Designing an antibody Fv against a FeoA-like protein

The starting design is an antibody Fv whose two chains both rest on a ferrous iron transporter FeoA-like domain-containing protein from Bacillaceae. All structures and outcomes here are predictions, with no binding measurements behind them.

Starting design: VH: EVQLVESGGGLVQPGGSLRLSCAASGFTFSVDAMNWVRQAPGKGLEWVGQILSKRNKYTTHYAESVKGRFTISRDDSKNSLYLQMNSLKTEDTAVYYCARDDEELFKYLAYWGQGTTVTVSS VL: DIVMTQTPLSLSVTPGQPASISCKSSQSLQLDPGTFELNWVLQKPGQSPQRLIYEASNRDSGVPDRFSGSGSGTDFTLKISRVEAEDVGVYYCMQTFIAYTFGQGTKLEIK

Target: MVLADLKQGEKATIKDLSSLNQLVKTRLMNLGIYLGSEVNVKTKMPLGGPCVVECNGQRIGIRLHEANSIRVEKK

Backbone model:
């Protein structure tokens, strides 16, 4: 499943980031999101807005098209 | 070179319907999100809506002002974007632009067509 | 909906002088620390809009360095260090955080 499929309050582990643009991968890694990272979906913004996740106590907005390209495993 | 060419504008009475088209070339249409933006005479720009790529399940989003009346669709085999407008109102009178989101280069609404004019009046 | 408010709505500037346009959003445009979903668009007379600035401060390719963007959160500014005749048109701020919304536009004229 992809990150965009998760509901608010669900937790998941990042399984694949390889489909992302290189600049997006670098941004996420600098923010502490990499393979095996655990994320908690805090908010899904309306109208195609970002998926806001919590990772290591930090809130990070992931654009919808990015979230559709990140494979996850639901916990 | 990226080209976006809108067509299908015209004069229509309130309550009527009209279908706009946007022909795309010079890029891989199927991997990008596409948008409609309008501009009423003498007014500013207003985003109408978008349709995402096939990879993003062709998800659509609309401005509240057009939700339920307008439908965005695409045909990737024809490199074409469409806007079906129903229950038209005089306030829908505008130049309608199609615009491309180049997600690879972070160029959201970076490429625009020349526009097509829709006039809704009695 | 995120409301974008521009000030001023009109500017008349002597060539070679600076110009500054303010844009305020009704809610934060912060995607993450260091990334803001705010863009600046110019529509020259008789032309389609063109983007100048993305992510608040990055110039698009081919945009002269006299244009600069700044700001964070809800408050953003576009500056033109020395206005030239080719800069006339309407400037819009545009947010790409939730849906896309534009400011009212700021018309720049040469006096």
């Amino acid at each position: 499943m992809v990150l965009a499929d998760l509901k608010q309050g669900e937790k998941a582990t990042i399984k694949d980031l390889s489909s992302l643009n290189q600049l997006v991968k670098t941004r996420l890694m600098n923010l502490g999101i990499y393979l095996g990272s655990e994320v908690n979906v805090k908010t899904k913004m309306p109208l195609g807005g970002p998926c806001v996740v919590e990772c290591n106590g930090q809130r990070i907005g992931i654009r919808l098209h990015e979230a559709n390209s990140i494979r996850v495993e639901k916990k | 070179e990226v080209q976006l060419v809108e067509s299908g504008g015209g004069l229509v009475q309130p309550g009527g319907s009209l279908r706009l088209s946007c022909a795309a070339s010079g890029f891989t249409f199927s991997v990008d999100a596409m948008n409609w933006v309008r501009q009423a005479p003498g007014k500013g720009l207003e985003w109408v809506g978008q349709i995402l790529s096939k990879r993003n399940k062709y998800t659509t989003h609309y401005a509240e002002s057009v939700k339920g009346r307008f439908t965005i669709s695409r045909d990737d085999s024809k490199n074409s974007l469409y806007l079906q407008m129903n229950s038209l109102k005089t306030e829908d009178t505008a130049v309608y632009y199609c615009a491309r989101d180049d997600e690879e280069l972070f160029k959201y609404l970076a490429y625009w067509g020349q526009g097509t004019t829709v006039t809704v009046s009695s | 909906d995120i409301v974008m408010t521009q000030t001023p709505l009109s500017l008349s500037v002597t060539p070679g002088q600076p110009a500054s346009i303010s844009c305020k959003s009704s809610q934060s445009l912060q995607l993450d620390p260091g990334t803001f979903e705010l863009n600046w668009v110019l529509q020259k007379p008789g032309q389609s809009p063109q983007r100048l600035i993305y992510e608040a401060s990055n110039r698009d390719s081919g945009v002269p360095d006299r244009f600069s963007g700044s700001g964070s959160g809800t408050d953003f500014t576009l500056k033109i260090s020395r206005v030239e005749a080719e800069d006339v048109g309407v400037y819009y701020c545009m947010q790409t955080f939730i849906a896309y919304t534009f400011g009212q536009g700021t018309k720049l004229e040469i006096k």

Numbering is sequential along each chain. H: and L: mark the binder's heavy and light chains, and unprefixed residues are the target's. The heavy chain mainly meets the helices around Val24 and His65. The light chain covers the loop from Met45 to Pro50, pairs backbones with Gly61, and forms salt bridges with Arg27 and Arg63. Each variant is compared with the baseline, the best design so far.

What comes of changing H:Leu105, which has no steady target contact, to Thr? No real difference is expected, so the baseline stays. Threonine also stays clear of the target, which probably explains the tolerance.

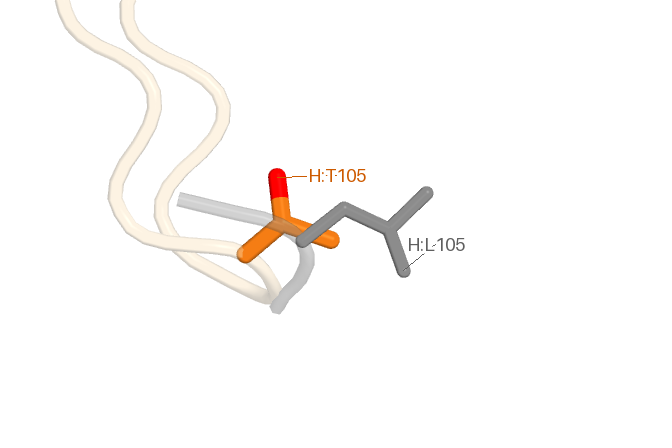
H:Leu105 to Thr, with no target residue near enough to draw; close-ups show old side chains gray, new ones orange and target residues blue. Throughout, dashed lines are the polar contacts of just the one model drawn; a bond that most other predictions lack is treated as absent in the text.

H:Leu52 lies against Leu64, H:Arg55 grazes Ser19 and Ser69, L:Leu31 contacts Pro50, Gly61 and Arg63, and L:Phe97 rests on Pro50. What if they become Phe, Lys, Phe and Tyr, respectively? The set is expected to hurt and is dropped. The new rings add Gly48, Ile62 and Met45, and the lysine hydrogen-bonds to Ser69. However, the salt bridge from L:Glu55 to Arg63 is among the losses elsewhere, so the extra bulk may shift the fit.

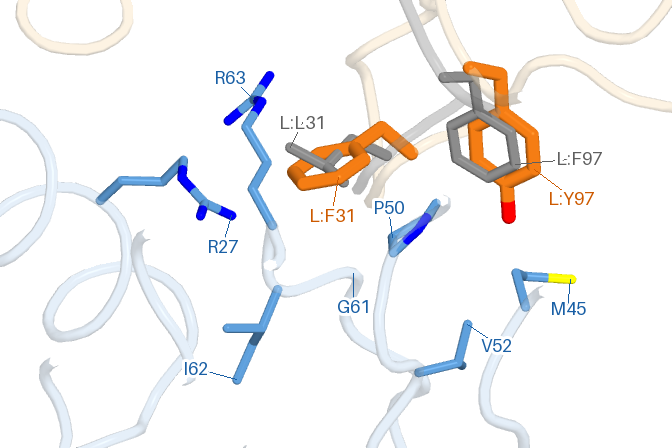
L:Leu31 to Phe and L:Phe97 to Tyr, near Met45, Pro50, Gly61 and Arg63.

Does L:Thr96 to Ser matter, given that the threonine has no steady target contact? It is expected to help and joins the baseline. Serine makes no steady contact either, but H:Phe106 gains Arg63 and L:Ile98 gains Leu47 while other contacts lapse. Removing a methyl group may let the loop settle differently.

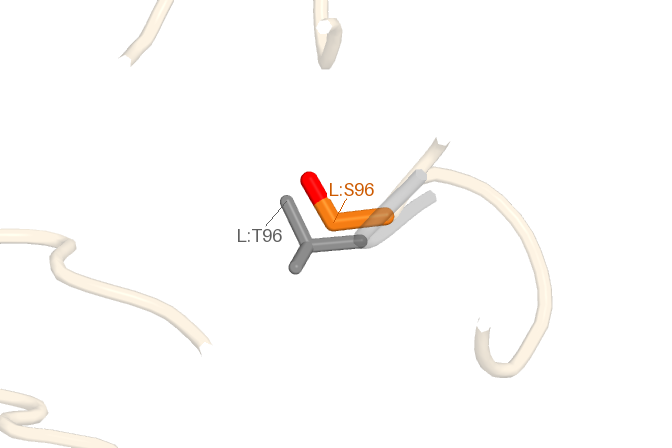
L:Thr96 to Ser, with no target residue near enough to draw.

H:Asn56 hydrogen-bonds to Asn68, and L:Ile98 lies along Met45, Pro46 and Leu47. How do H:Asn56 to Gly and L:Ile98 to Val fare? They look neutral, and the baseline stands. Glycine only brushes Asn68, while valine keeps isoleucine's partners. New heavy-chain contacts with Gly48, Leu64 and Asn68 may offset the lost bond.

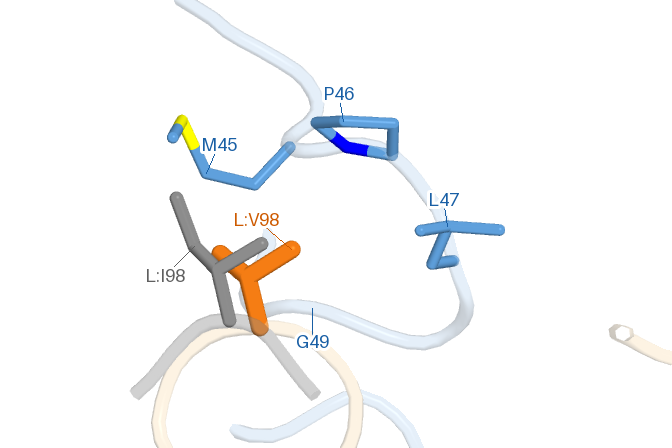
L:Ile98 to Val, beside Met45, Pro46 and Leu47.

L:Glu37 forms a salt bridge with Arg63, and L:Phe97 contacts Met45 and Pro50. What follows from L:Glu37 to Leu with L:Phe97 to Asn? This pair is expected to hurt badly and is discarded. The complex cannot be modelled reliably, so its contacts are unknown. Losing both a charge partner and a nonpolar ring is a plausible cause.

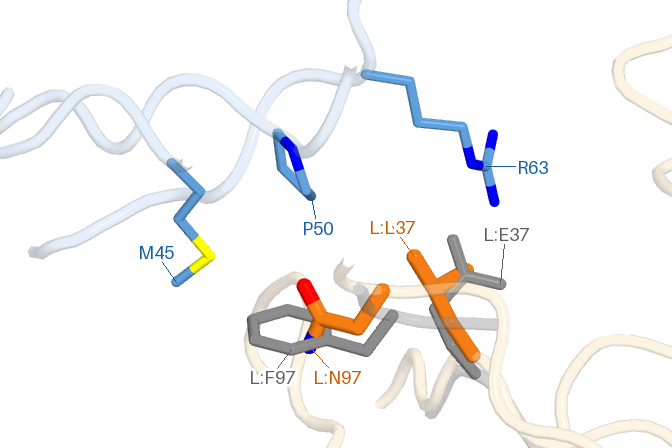
L:Phe97 to Asn and L:Glu37 to Leu, with Met45, Pro50 and Arg63.

L:Asp32 pairs with Arg27 and touches Leu31, while L:Ile98 still spans Met45 to Leu47. What about L:Asp32 to Trp with L:Ile98 to Val? Together they are expected to help, and both carry forward. Tryptophan gives up the salt bridge but spreads over Val24, Arg27, Leu28, Leu31, Ile60 and Ile62, and valine keeps the loop contacts. Covering this largely hydrophobic patch is the likelier benefit, although neither substitution is tested alone.

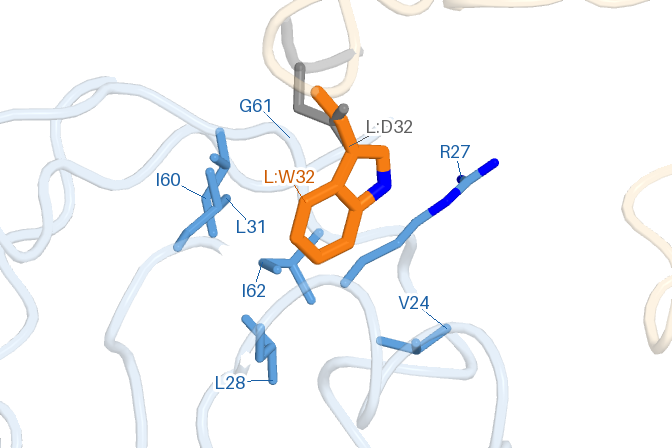
L:Asp32 to Trp, among Val24, Arg27, Leu28, Leu31, Ile60 and Ile62.

H:Asp101 has no steady target contact, and L:Ser96 now has a backbone hydrogen bond to Arg63. What do H:Asp101 to Trp and L:Ser96 to Leu do? They are expected to hurt, so neither stays. Tryptophan reaches Arg63 and His65, and leucine keeps the backbone bond, but H:Tyr108 loses its hydrogen bond to Arg63 and light-chain contacts with Leu47 disappear. The larger side chains may crowd their neighbours.

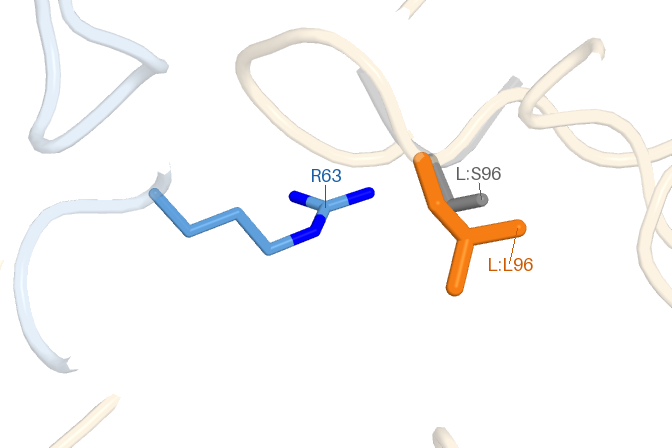
L:Ser96 to Leu, beside Arg63.

H:Arg55 hydrogen-bonds to Ser69, L:Leu31 contacts Pro50, Gly61 and Arg63, and L:Val98 and L:Ala99 together cover Met45 to Leu47. What if they become Pro, Val, Tyr and Leu, in that order? The variant is expected to hurt severely and is set aside. No dependable placement emerges, so contacts cannot explain it. Proline may strain its loop, or the larger residues may clash near Leu47.

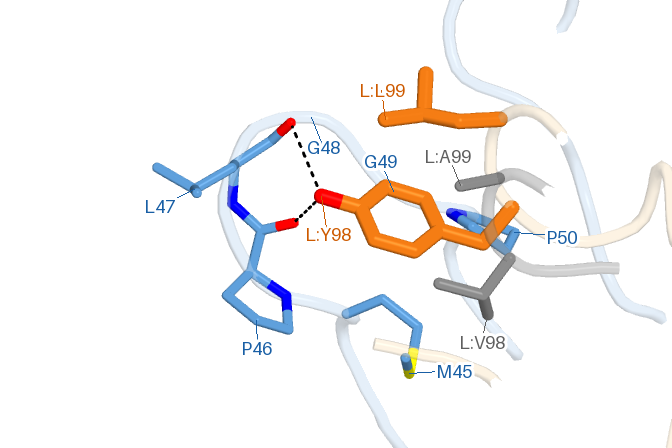
L:Val98 to Tyr and L:Ala99 to Leu, along Met45 to Pro50.

H:Asn56 skims His65 and Asn68, while L:Glu37 lies against Arg63 in a salt bridge. How does H:Asn56 to Thr with L:Glu37 to Asp compare? The baseline holds, as the pair is expected to hurt. Threonine finds no steady partner, and aspartate keeps the bridge without the packing. Reach may matter here as well as charge.

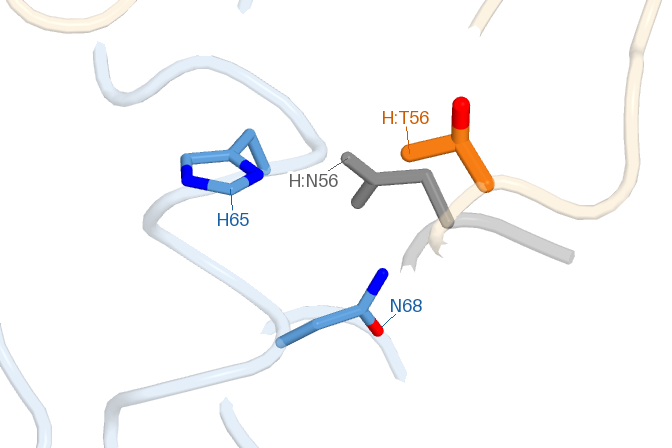
H:Asn56 to Thr, near His65 and Asn68.

What if H:Glu103, which grazes His65, becomes Thr, and L:Glu37, the partner of Arg63, becomes His? This is expected to hurt greatly and is not kept. Threonine settles against His65, but histidine hardly meets Arg63. The lost salt bridge is the likelier cause, since every variant replacing L:Glu37 suffers.

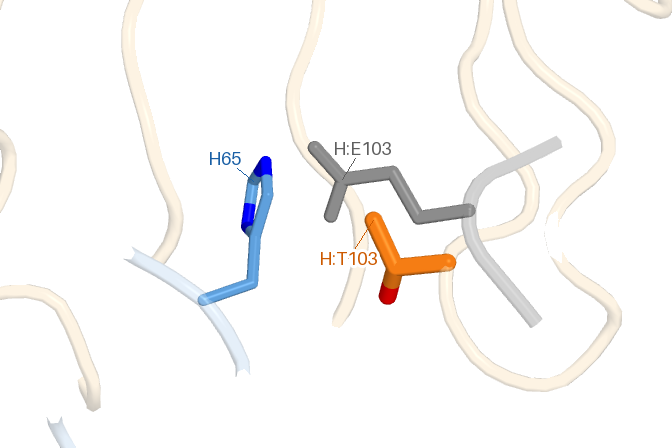
H:Glu103 to Thr, beside His65.

H:Asn56 skims His65 and Asn68, H:Glu104 has a backbone hydrogen bond to Asn21, and H:Leu105 and H:Lys107 lack steady contacts. What happens with Gly, Asp, Thr and Arg in their respective places? The combination is expected to help and becomes the baseline. Aspartate rests on Asn21 and hydrogen-bonds to it, glycine and threonine touch the target only lightly, and arginine stays clear. New hydrogen bonds from H:Arg55 to Asn68 and H:Glu103 to His65 suggest a better-seated heavy chain, though no single substitution can take the credit.

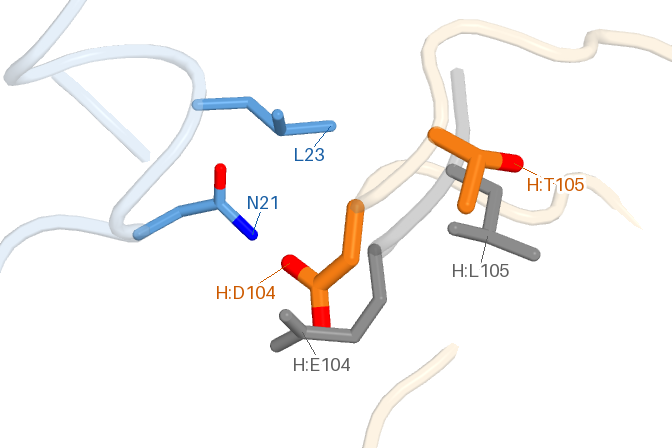
H:Glu104 to Asp and H:Leu105 to Thr, near Asn21 and Leu23.

L:Leu31 nestles among Pro50, Gly61 and Arg63, pairing backbones with Gly61. What does L:Leu31 to Asp do? It is expected to hurt sharply, so leucine stays. Aspartate keeps the backbone bond and gains a salt bridge with Arg63, but loses the packing. A charge pair apparently cannot replace the nonpolar fit.

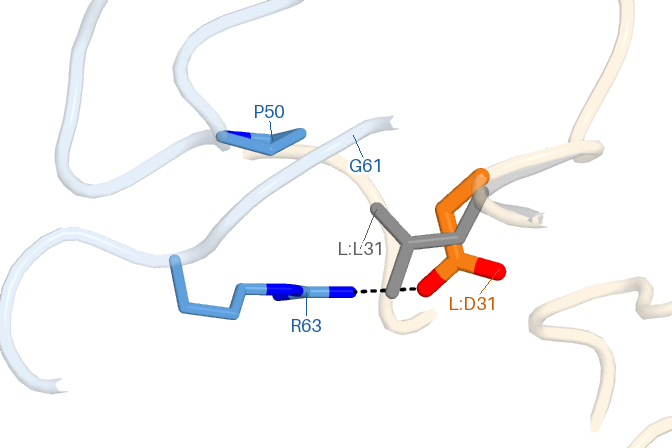
L:Leu31 to Asp, with Pro50, Gly61 and Arg63.

Starting from the same contacts, how does L:Leu31 to Val fare? Valine is also expected to hurt greatly and is rejected. It keeps the backbone bond but lies only against Gly61. Although hydrophobic, it seems too short to reach Pro50 and Arg63.

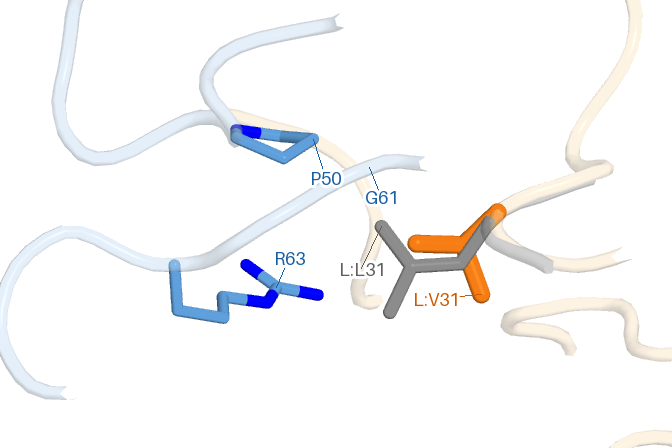
L:Leu31 to Val, with Pro50, Gly61 and Arg63.

H:Gly56 brushes Leu64, His65 and Asn68, H:Arg107 and H:Ala110 lack steady contacts, and L:Trp32 covers the hydrophobic patch. What if they become Asn, Lys, Gly and Asp, respectively? These substitutions are expected to hurt, leaving the baseline in place. Asparagine bonds to Asn68, and aspartate regains the Arg27 bridge but otherwise touches only Leu31. Placing a charge by that patch may be costly, as may losing the hydrogen bonds of H:Arg55 and H:Glu103.

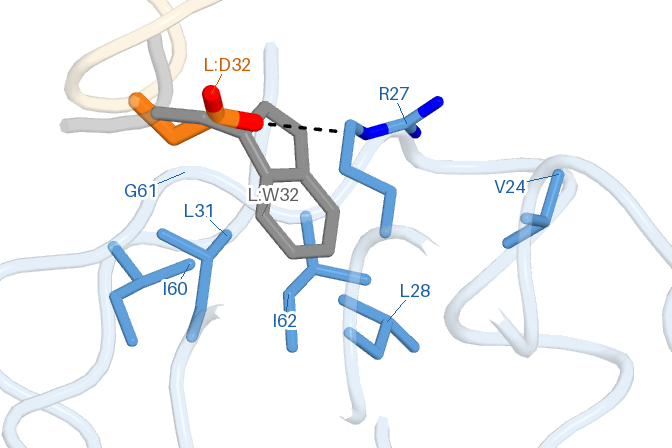
L:Trp32 to Asp, among Val24, Arg27, Leu28, Leu31, Ile60 and Ile62.

H:Leu52 contacts Leu64, and H:Arg55 lies on His65 with a backbone bond to Asn68. What results from H:Leu52 to Glu and H:Arg55 to Leu? The pair is expected to hurt and is left behind. The contacts persist, so they offer no explanation. A carboxylate beside nonpolar Leu64 may be unfavourable.

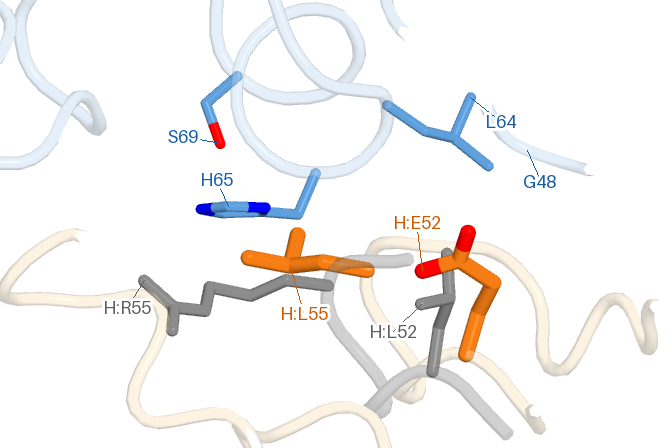
H:Arg55 to Leu and H:Leu52 to Glu, near Gly48, Leu64, His65 and Ser69.

With L:Leu31 against Pro50, Gly61 and Arg63, and L:Trp32 across the hydrophobic patch, what do L:Leu31 to Ile and L:Trp32 to Ser bring? They are expected to help, and both enter the baseline. Isoleucine preserves leucine's contacts, while serine touches only Leu31. L:Pro33 shifts to Gln58, and H:Thr105 settles on Leu23. The contacts do not readily explain the gain, but the large ring is evidently dispensable in this pairing.

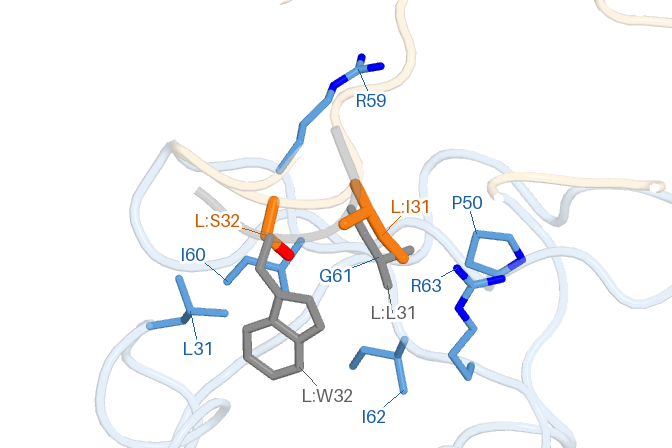
L:Trp32 to Ser and L:Leu31 to Ile, near Leu31, Pro50, Gly61 and Arg63.

That variant is the best overall, and its accumulated substitutions are expected to help greatly relative to the start: VH: EVQLVESGGGLVQPGGSLRLSCAASGFTFSVDAMNWVRQAPGKGLEWVGQILSKRGKYTTHYAESVKGRFTISRDDSKNSLYLQMNSLKTEDTAVYYCARDDEDTFRYLAYWGQGTTVTVSS VL: DIVMTQTPLSLSVTPGQPASISCKSSQSLQISPGTFELNWVLQKPGQSPQRLIYEASNRDSGVPDRFSGSGSGTDFTLKISRVEAEDVGVYYCMQSFVAYTFGQGTKLEIK

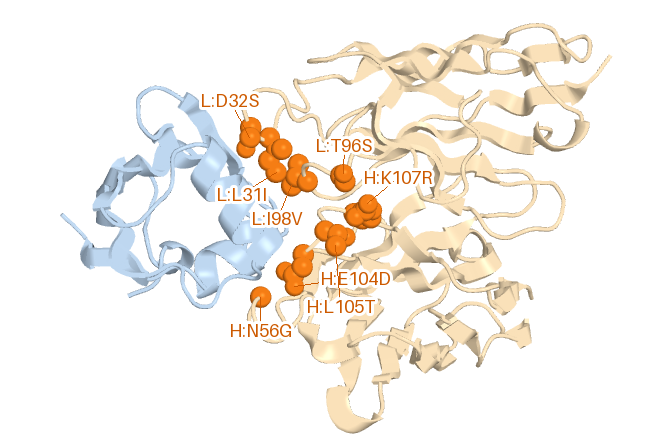
The final complex, with the target pale blue, the binder pale orange and side chains that differ from the start as orange spheres.

For this target, the predictions favor Leu or Ile at L:31, nonpolar and long enough to reach Pro50 and Arg63 while the backbone pairs with Gly61. They favor glutamate at L:37 facing Arg63, with H:Tyr108 alongside and a small serine at L:96. At L:32, uncharged Trp and Ser both appear in improved designs. Nonpolar contacts complete the modelled interface, with L:Phe97, L:Val98 and L:Ala99 on the Met45 to Pro50 loop, H:Leu52 on Leu64, and H:Phe106 on Leu23 and Val24. H:Gly56, H:Asp104, H:Thr105 and H:Arg107 are favored as a group.

The predictions argue most clearly against Asp or Val at L:31. Less directly, because the substitutions come in combinations, they discourage replacing L:Glu37, adding bulk around Arg63 or Leu47, and placing acidic side chains against the target's hydrophobic surfaces.